Antibody variants against IP08861p

The target is IP08861p, a protein from the melanogaster group of fruit flies. The sequence used here, which may be a single domain, is: MSMEIRIKCREMLATALKSGNMPPGCGDPDDMAAKLEDAIYGDLNGCKVKYKNRIRSRLANLRDPKNPELRQKFLLGQITPEELSKMTPEEMASDDMKQMRQKYVQDSINAAQMAKVQGTKTDQFKCERCDKRNCSQLHIRDGDEPIITFVICDECGNRWKS

The site is mostly helical, with some loop residues, and mixes hydrophobic side chains with lysine and arginine. The binder is an antibody Fv that starts as: VH: QVQLVQSGAEVKKPGASVKVSCKASGYIFLKTFVNWVRQAPGQGLEWMGEIMVAPGFTYYDEKFQGRVTMTRDTSISTAYMELSRLRSDDTAVYYCARDDTSDETSLAYWGQGTTVTVSS VL: DIQMTQSPSFLSASVGDRVTITCRASQSVRDYVAWYQQKPEKAPKRLIYKASNLDSGVPSRFSGSGSGTEFTLTISSLQPEDFATYYCQQDFDFPDTFGQGTKLEIK

Backbone model:
Amino acid sequence: MSMEIRIKCREMLATALKSGNMPPGCGDPDDMAAKLEDAIYGDLNGCKVKYKNRIRSRLANLRDPKNPELRQKFLLGQITPEELSKMTPEEMASDDMKQMRQKYVQDSINAAQMAKVQGTKTDQFKCERCDKRNCSQLHIRDGDEPIITFVICDECGNRWKS
Amino acid sequence: QVQLVQSGAEVKKPGASVKVSCKASGYIFLKTFVNWVRQAPGQGLEWMGEIMVAPGFTYYDEKFQGRVTMTRDTSISTAYMELSRLRSDDTAVYYCARDDTSDETSLAYWGQGTTVTVSS
Amino acid sequence: DIQMTQSPSFLSASVGDRVTITCRASQSVRDYVAWYQQKPEKAPKRLIYKASNLDSGVPSRFSGSGSGTEFTLTISSLQPEDFATYYCQQDFDFPDTFGQGTKLEIK
Repeated sequence: MSMEIRIKCREMLATALKSGNMPPGCGDPDDMAAKLEDAIYGDLNGCKVKYKNRIRSRLANLRDPKNPELRQKFLLGQITPEELSKMTPEEMASDDMKQMRQKYVQDSINAAQMAKVQGTKTDQFKCERCDKRNCSQLHIRDGDEPIITFVICDECGNRWKS
Repeated sequence: QVQLVQSGAEVKKPGASVKVSCKASGYIFLKTFVNWVRQAPGQGLEWMGEIMVAPGFTYYDEKFQGRVTMTRDTSISTAYMELSRLRSDDTAVYYCARDDTSDETSLAYWGQGTTVTVSS
Repeated sequence: DIQMTQSPSFLSASVGDRVTITCRASQSVRDYVAWYQQKPEKAPKRLIYKASNLDSGVPSRFSGSGSGTEFTLTISSLQPEDFATYYCQQDFDFPDTFGQGTKLEIK
């Protein structure tokens, strides 16, 4: 793995860290990108395939407009470069998504005892078909990509990705 | 299924440039790396480079550095490869190929190929 | 660059034969080797990924093995549709490199 490739990856990670509002008191995004890249490179022992996929994953998650908390926590030092380099998609998910998943797991346990319930109730979305805010949502992990949310309208059965 | 559809055959004179397009599935396109591989008549496969689609980040084989440019337009799920200062030994079939993110390996899906002929 | 050297370059065999094609890497590529089949006037088709995993829809007579620097592709009972050119490829490090190819003809 050439140093030229690594420098380009550091530049892209820095750009991703600058992709939103910079929280007061945050670290230098160029320095933090370099440290994150160093952690990714060291962890993957020069394997091209794993390195490039990990870089792609972190670029996608740090730029996710639905999860600005990841980028902000990293910039503030609340997540170390070593931690971020190894996080699973579930660990990178927003607190809101983690709470929805925990509620889904609890609802699934309850449903196994009561034989009911799919997804987590939410008024966060308005159904385009019936205009009601009576929806359920389900989060699905797709590899190292940001978590995908499916939404189902409990009034009319309409469903979509968010 | 996953399909990669490339632009049609090109005939060029030495010194010209060629730009080959590769249209892919839109949703998956942003998650992928698109590779370009060429094959001269009667010869083997030669990797030219790749593009990480989402950011547009590229890596080229050294022998093409300075002559090749790989880009993409995410709004139409299309990758491009442009080769400049063409020579007769650039006559080849040019393939786009992309990874399968589920098996962590490259070149799972291939376009049909684009024949580029460079002659005076 | 990691060089991939295939042998043999040319192979002639009969329907029903067991065929083995080998590929040697100039340095360890662990298990990051793929095998491709290419028929005349067609794009390559991946048969094997990660040295030994069979792609979806590939007949079970195809198998791959090896790690490090030595890899093999085996066709256990050659069929008429298997005559093609076969390539190994490493994707362990940049740049990706292919073997020079093995042309398999049927007697």

Binder residues are marked HC or LC for the heavy or light chain, and numbering runs sequentially along each chain. Every structure, and every gain, loss or tie, is computed rather than measured. Each variant is built on and compared with the incumbent, the best design so far.

With LC Asp93→Met, the modelled interaction gets much weaker. The aspartate, in CDR-L3, hydrogen-bonds to the backbone of target Met1. Methionine cannot replace that bond, which may account for the loss, but the variant has no reliable pose to inspect.

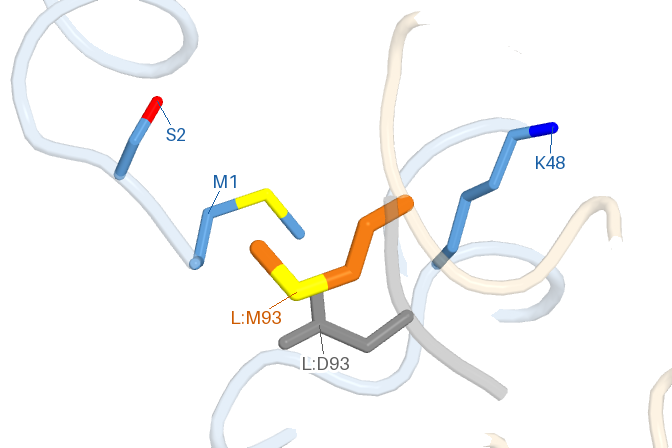
LC Asp93→Met, with the old side chain in gray, the new one in orange and target Met1, Ser2 and Lys48 in blue. Here and below, any dashes link polar atoms that lie close in one sampled model; only those that persist from model to model count as bonds in the text.

HC Phe33→Trp, in CDR-H1, is expected to make little difference. Phenylalanine lies against target Lys52 and Arg56, whereas tryptophan keeps only Lys52. Meanwhile HC Met52 picks up target Leu59 and HC Phe57 reaches target Ile5, so gains and losses may cancel. Phenylalanine stays.

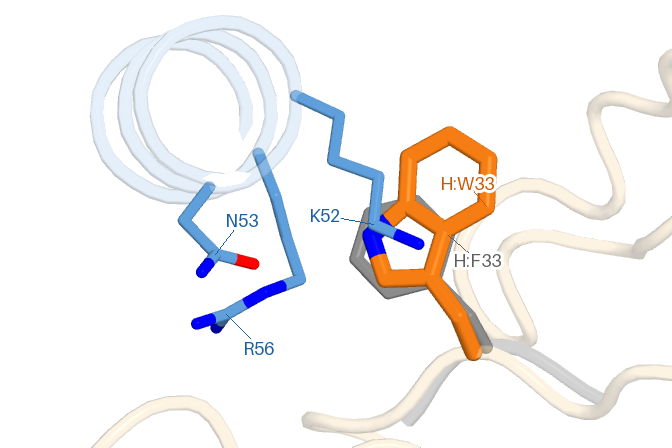
HC Phe33→Trp beside target Lys52, Asn53 and Arg56.

For LC Phe94→Lys, the predicted effect is strongly negative. This CDR-L3 ring rests on target Met1, Ile5 and Lys48, and after the swap the binder cannot be placed with confidence. Lysine probably costs twice, removing a broad hydrophobic face and bringing a positive charge close to target Lys48.

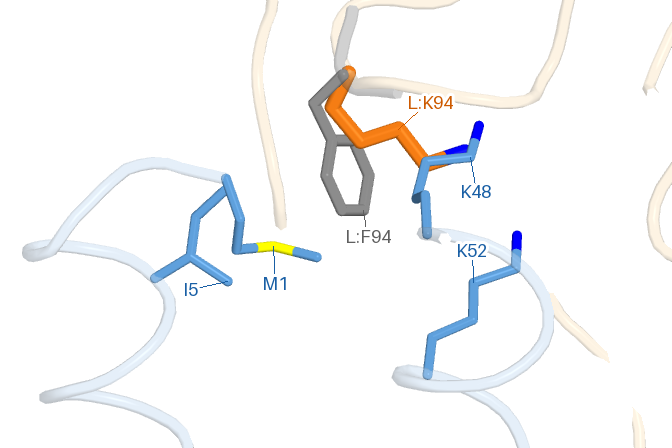
LC Phe94→Lys laid onto the earlier design's pose, near target Met1, Ile5, Lys48 and Lys52.

Pairing LC Phe92→Asp with LC Asp96→Gln is expected to hurt badly. In the incumbent's CDR-L3, LC Phe92 covers target Cys47 and shares a backbone hydrogen bond with target Lys48, while LC Asp96 forms a salt bridge to that lysine. The variant's pose is uncertain. Losing either the hydrophobic contact or the charge pair could be responsible.

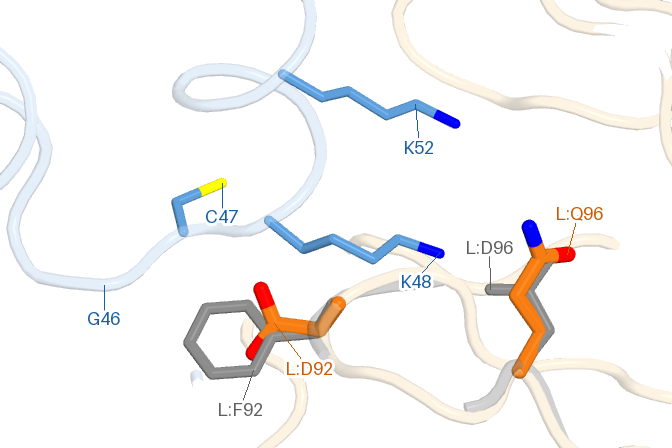
LC Phe92→Asp and LC Asp96→Gln laid onto the earlier design's pose, with target Gly46, Cys47, Lys48 and Lys52.

The variant with LC Phe92→Tyr and LC Phe94→Met is expected to be a far weaker binder. One swap adds a hydroxyl to the ring on target Cys47, and the other replaces the ring on target Met1, Ile5 and Lys48 with a flexible chain. No dependable pose emerges. Hydrophobicity alone may be insufficient at LC 94, though the tyrosine could share the blame.

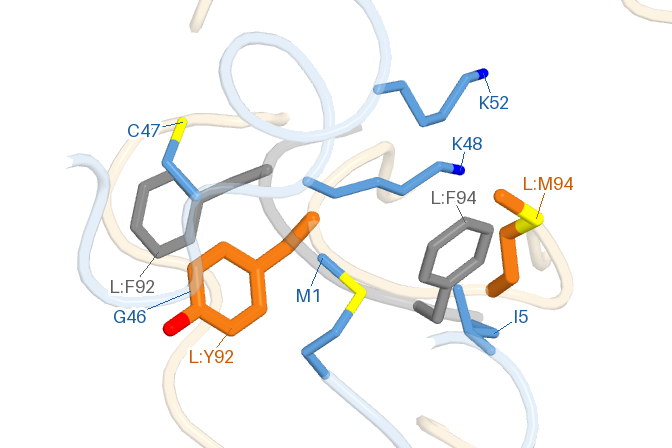
LC Phe92→Tyr and LC Phe94→Met among target Met1, Ile5, Cys47 and Lys48.

HC Phe57→Ile, in CDR-H2, leaves the modelled interaction about as strong as before. Isoleucine keeps the ring's contacts with target Lys8 and Met12 and adds Cys9. Nearby, HC Pro55 meets target Leu59, HC Tyr59 meets target Ser2, and the HC Thr58 backbone hydrogen-bonds to target Lys8. A branched hydrophobe seems adequate here, but the extra contacts bring no clear benefit, and the swap is not kept.

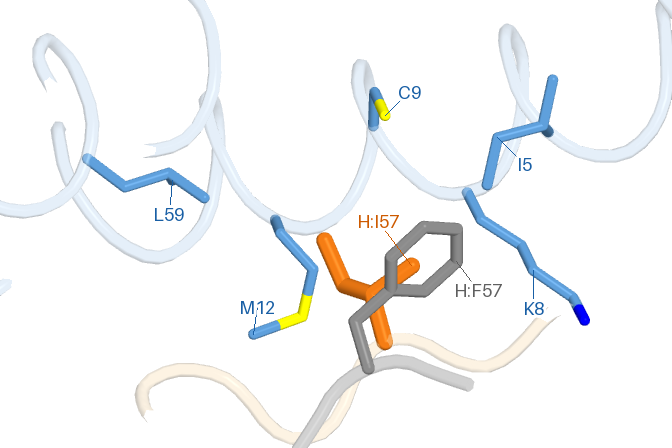
HC Phe57→Ile with target Ile5, Lys8, Cys9, Met12 and Leu59.

The predicted effect of HC Glu50→Gln is large and negative. This CDR-H2 glutamate forms a salt bridge with target Lys52, and the variant lacks a trustworthy pose. Because glutamine is nearly the same size but neutral, the result points to the charge as the feature that matters.

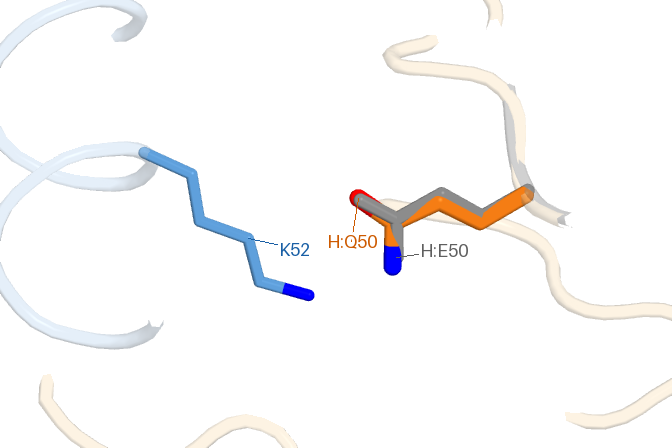
HC Glu50→Gln laid onto the earlier design's pose, next to target Lys52.

Together, HC Lys31→Asp and HC Phe33→Tyr make the modelled interaction weaker. In CDR-H1, HC 31 trades a backbone hydrogen bond to target Arg56 for a salt bridge. The tyrosine retains the packing on target Lys52 and Arg56 and hydrogen-bonds to target Asn53 and the Lys52 backbone, while HC Asp99 gains a salt bridge to that lysine. These contacts do not explain the decline. Perhaps the new polar groups pay more to shed water than they recover.

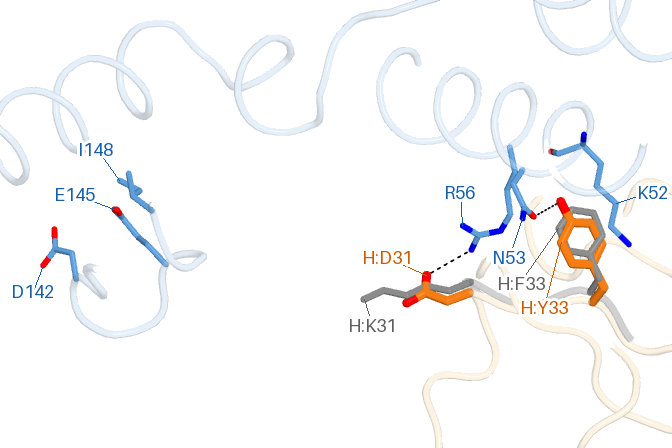
HC Lys31→Asp and HC Phe33→Tyr near target residues including Lys52, Asn53 and Arg56.

Combining HC Tyr27→Val, LC Asp91→Ile and LC Phe94→Leu is expected to give a much weaker binder. HC Tyr27, in CDR-H1, has no persistent target contact, LC Asp91 in CDR-L3 leans on target Val49, and LC Phe94 sits on target Met1, Ile5 and Lys48. The new arrangement is unresolved. Loss of the LC 94 ring would fit the earlier variants, but the other swaps cannot be cleared.

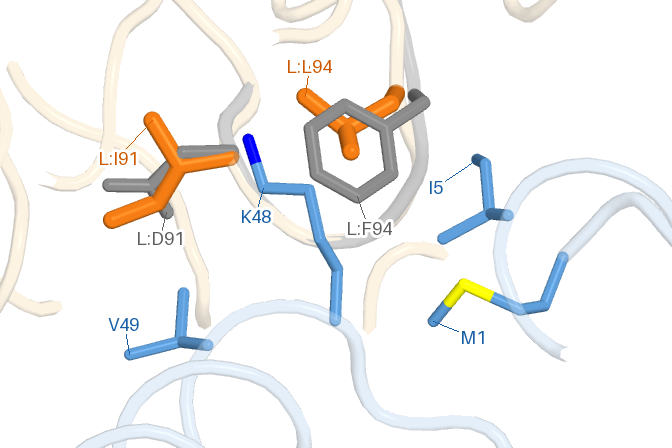
LC Asp91→Ile and LC Phe94→Leu laid onto the earlier design's pose, with target Met1, Ile5, Lys48 and Val49.

With HC Pro55→Phe, the modelled interaction gets stronger. Proline at this CDR-H2 position contacts only target Met12, while phenylalanine also reaches target Leu59 and Arg63. HC Met52 gains target Leu59 too, and the HC Ser102 backbone hydrogen-bonds to target Asn53. The larger side chain probably covers nonpolar helical surface that proline leaves exposed. This variant replaces the starting design as the incumbent.

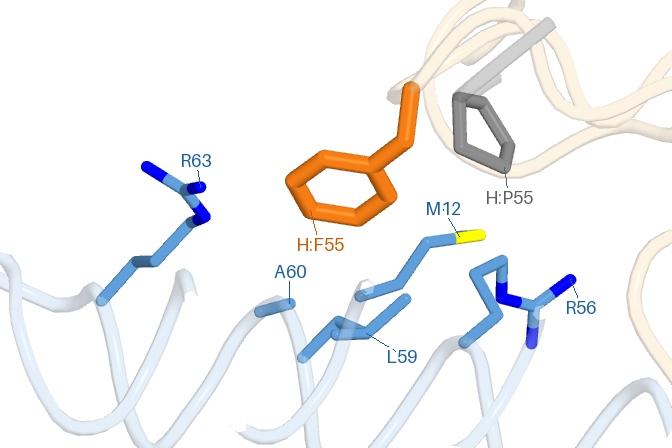
HC Pro55→Phe beside target Met12, Arg56, Leu59, Ala60 and Arg63.

HC Thr32→Ser, HC Phe57→Ile and LC Phe94→Trp, made together, are expected to help. Tryptophan keeps target Met1, Ile5 and Lys48 and extends to Tyr51 and Lys52. HC 32, in CDR-H1, gives up a glancing contact with target Arg56, and HC 57, whose ring in the incumbent spans target Ile5, Lys8, Cys9 and Met12, retains only Met12.

Salt bridges also appear from HC Glu50 to target Lys48 and from HC Asp99 to target Lys52, and the HC Thr58 backbone bonds to target Lys8. HC Met52 loses target Leu59, and LC Asp91 loses target Val49. The broader ring at LC 94 is a plausible source of the gain, but no variant isolates it. All three swaps carry forward.

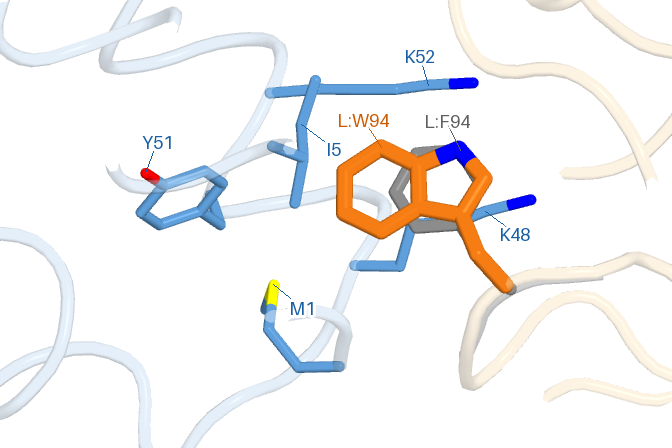
LC Phe94→Trp among target Met1, Ile5, Lys48, Tyr51 and Lys52.

For LC Tyr32→Ser with LC Asp91→Val, the predicted effect is negative. The CDR-L1 tyrosine lies across target Cys47 and Val49, whereas serine makes no lasting contact. LC 91 only grazes target Lys48 and Val49 as either residue. Lost packing, removal of an acid near a lysine, or the two together may explain the drop.

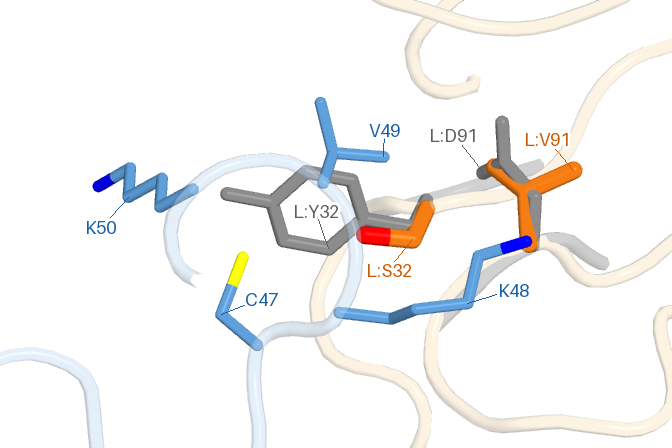
LC Tyr32→Ser and LC Asp91→Val with target Cys47, Lys48, Val49 and Lys50.

LC Asp96→Glu has an essentially neutral predicted effect. Glutamate preserves the salt bridge to target Lys48 and also packs against it, while LC Asp91 regains target Val49. The position appears to accept either length of acid. The incumbent keeps its aspartate.

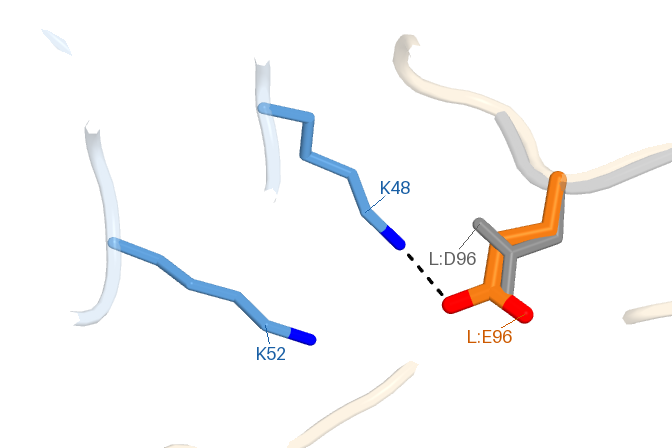
LC Asp96→Glu near target Lys48 and Lys52, with the old binder laid onto the new pose.

When HC Phe33→Leu joins HC Thr101→Ser and HC Asp103→Thr, the modelled interaction gets far weaker. Leucine holds target Lys52 but loses Arg56, and the salt bridge from HC Asp99 to target Lys52 disappears. In CDR-H3, HC 101 goes from brushing target Asn53 and Arg56 to brushing only Arg56, and HC 103 has no stable contact either way. Tryptophan at HC 33 also loses the arginine, without penalty, so the trouble may instead be the missing aromatic face or salt bridge. The swaps cannot be separated here.

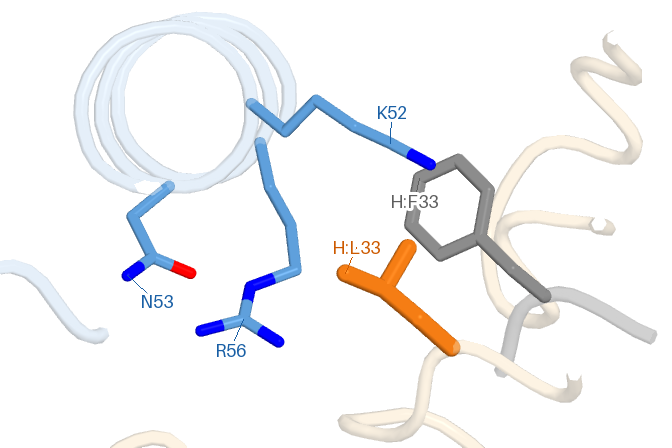
HC Phe33→Leu beside target Lys52, Asn53 and Arg56.

A variant carrying LC Tyr32→Pro and LC Phe92→Leu is expected to bind about as well as the incumbent. Proline gives up target Cys47 and Val49, but leucine preserves both the packing on target Cys47 and the backbone bond to Lys48. LC Asp91 gains a salt bridge to target Lys48 and contact with Val49. That may offset the missing tyrosine in a way the earlier valine at LC 91 cannot. Neither swap is kept.

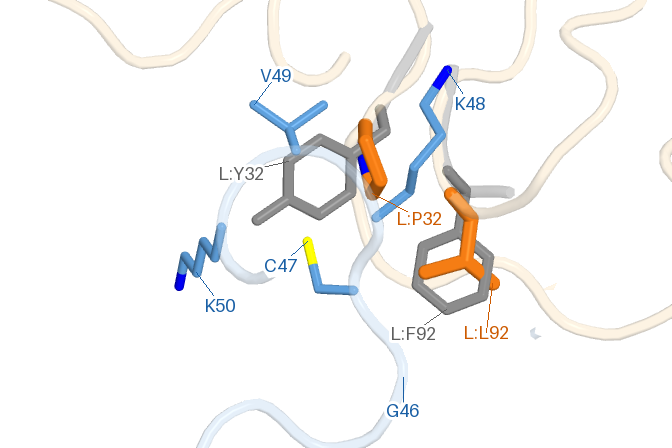
LC Tyr32→Pro and LC Phe92→Leu along the target stretch from Gly46 to Lys50.

With HC Ile57→Phe and HC Asp103→Thr, the predicted effect is positive. The restored ring contacts target Lys8 as well as Met12, though the HC Thr58 backbone bond to that lysine is lost. HC 103 still makes no steady contact, but its neighbour HC Glu104 now rests on target Asn53, and LC Asp91 recovers target Val49. Since phenylalanine and isoleucine tie at HC 57 in the starting design, the gain could reflect the changed surroundings or an indirect effect in CDR-H3. Both swaps are kept.

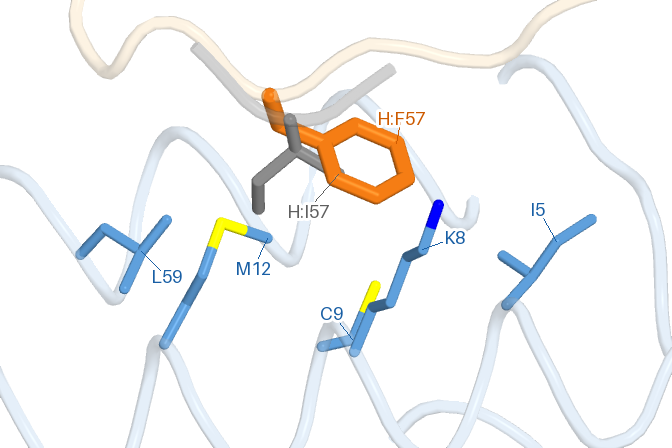
HC Ile57→Phe with target Ile5, Lys8, Cys9, Met12 and Leu59.

That variant is the best of the series and is expected to be a much stronger binder than the start, with a confidently predicted interface. Its net changes are HC Thr32→Ser, HC Pro55→Phe, HC Asp103→Thr and LC Phe94→Trp, giving: VH: QVQLVQSGAEVKKPGASVKVSCKASGYIFLKSFVNWVRQAPGQGLEWMGEIMVAFGFTYYDEKFQGRVTMTRDTSISTAYMELSRLRSDDTAVYYCARDDTSTETSLAYWGQGTTVTVSS VL: DIQMTQSPSFLSASVGDRVTITCRASQSVRDYVAWYQQKPEKAPKRLIYKASNLDSGVPSRFSGSGSGTEFTLTISSLQPEDFATYYCQQDFDWPDTFGQGTKLEIK

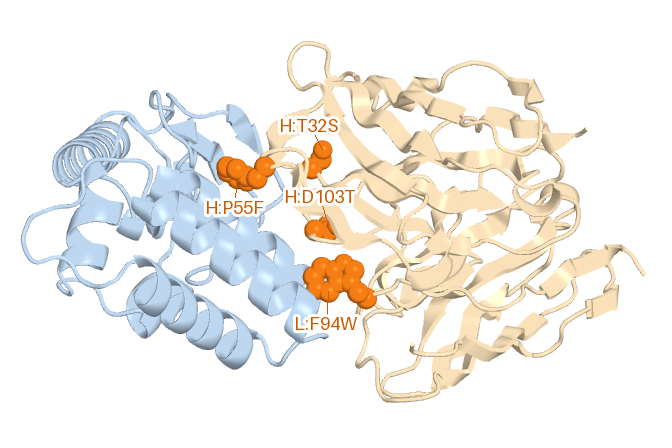
The whole final complex, with the target in pale blue, the binder in pale orange and side chains that differ from the start as orange spheres.

The predictions favor a binder that meets this target's lysines with acids and covers the neighbouring surface with rings. HC Glu50 and HC Asp99 pair with target Lys52, and either acid at LC 96 pairs with target Lys48. LC 94 appears to need an aromatic residue, with tryptophan in the best design spanning target Met1, Ile5, Lys48, Tyr51 and Lys52. Phenylalanine at HC 55, which ends up against target Leu59, Ala60 and Arg63, is the one gain traced to a single swap. HC 33 suits phenylalanine or tryptophan, HC 57 and LC 92 accept aromatic or branched hydrophobes, and LC 93 favors aspartate for the backbone of target Met1. HC Met52 on target Arg56 and HC Tyr59 on target Ile5 add packing, though neither is varied.

The predictions argue most directly against neutralizing HC Glu50, or placing methionine at LC 93 or lysine at LC 94. Combined swaps also caution against aliphatic residues at HC 33 or LC 94, making LC 92 acidic while neutralizing LC 96, and removing LC Tyr32 and LC Asp91 together. Nor do they reward extra polar contacts for their own sake, since the variant that adds them at HC 31 and HC 33 is expected to be a weaker binder.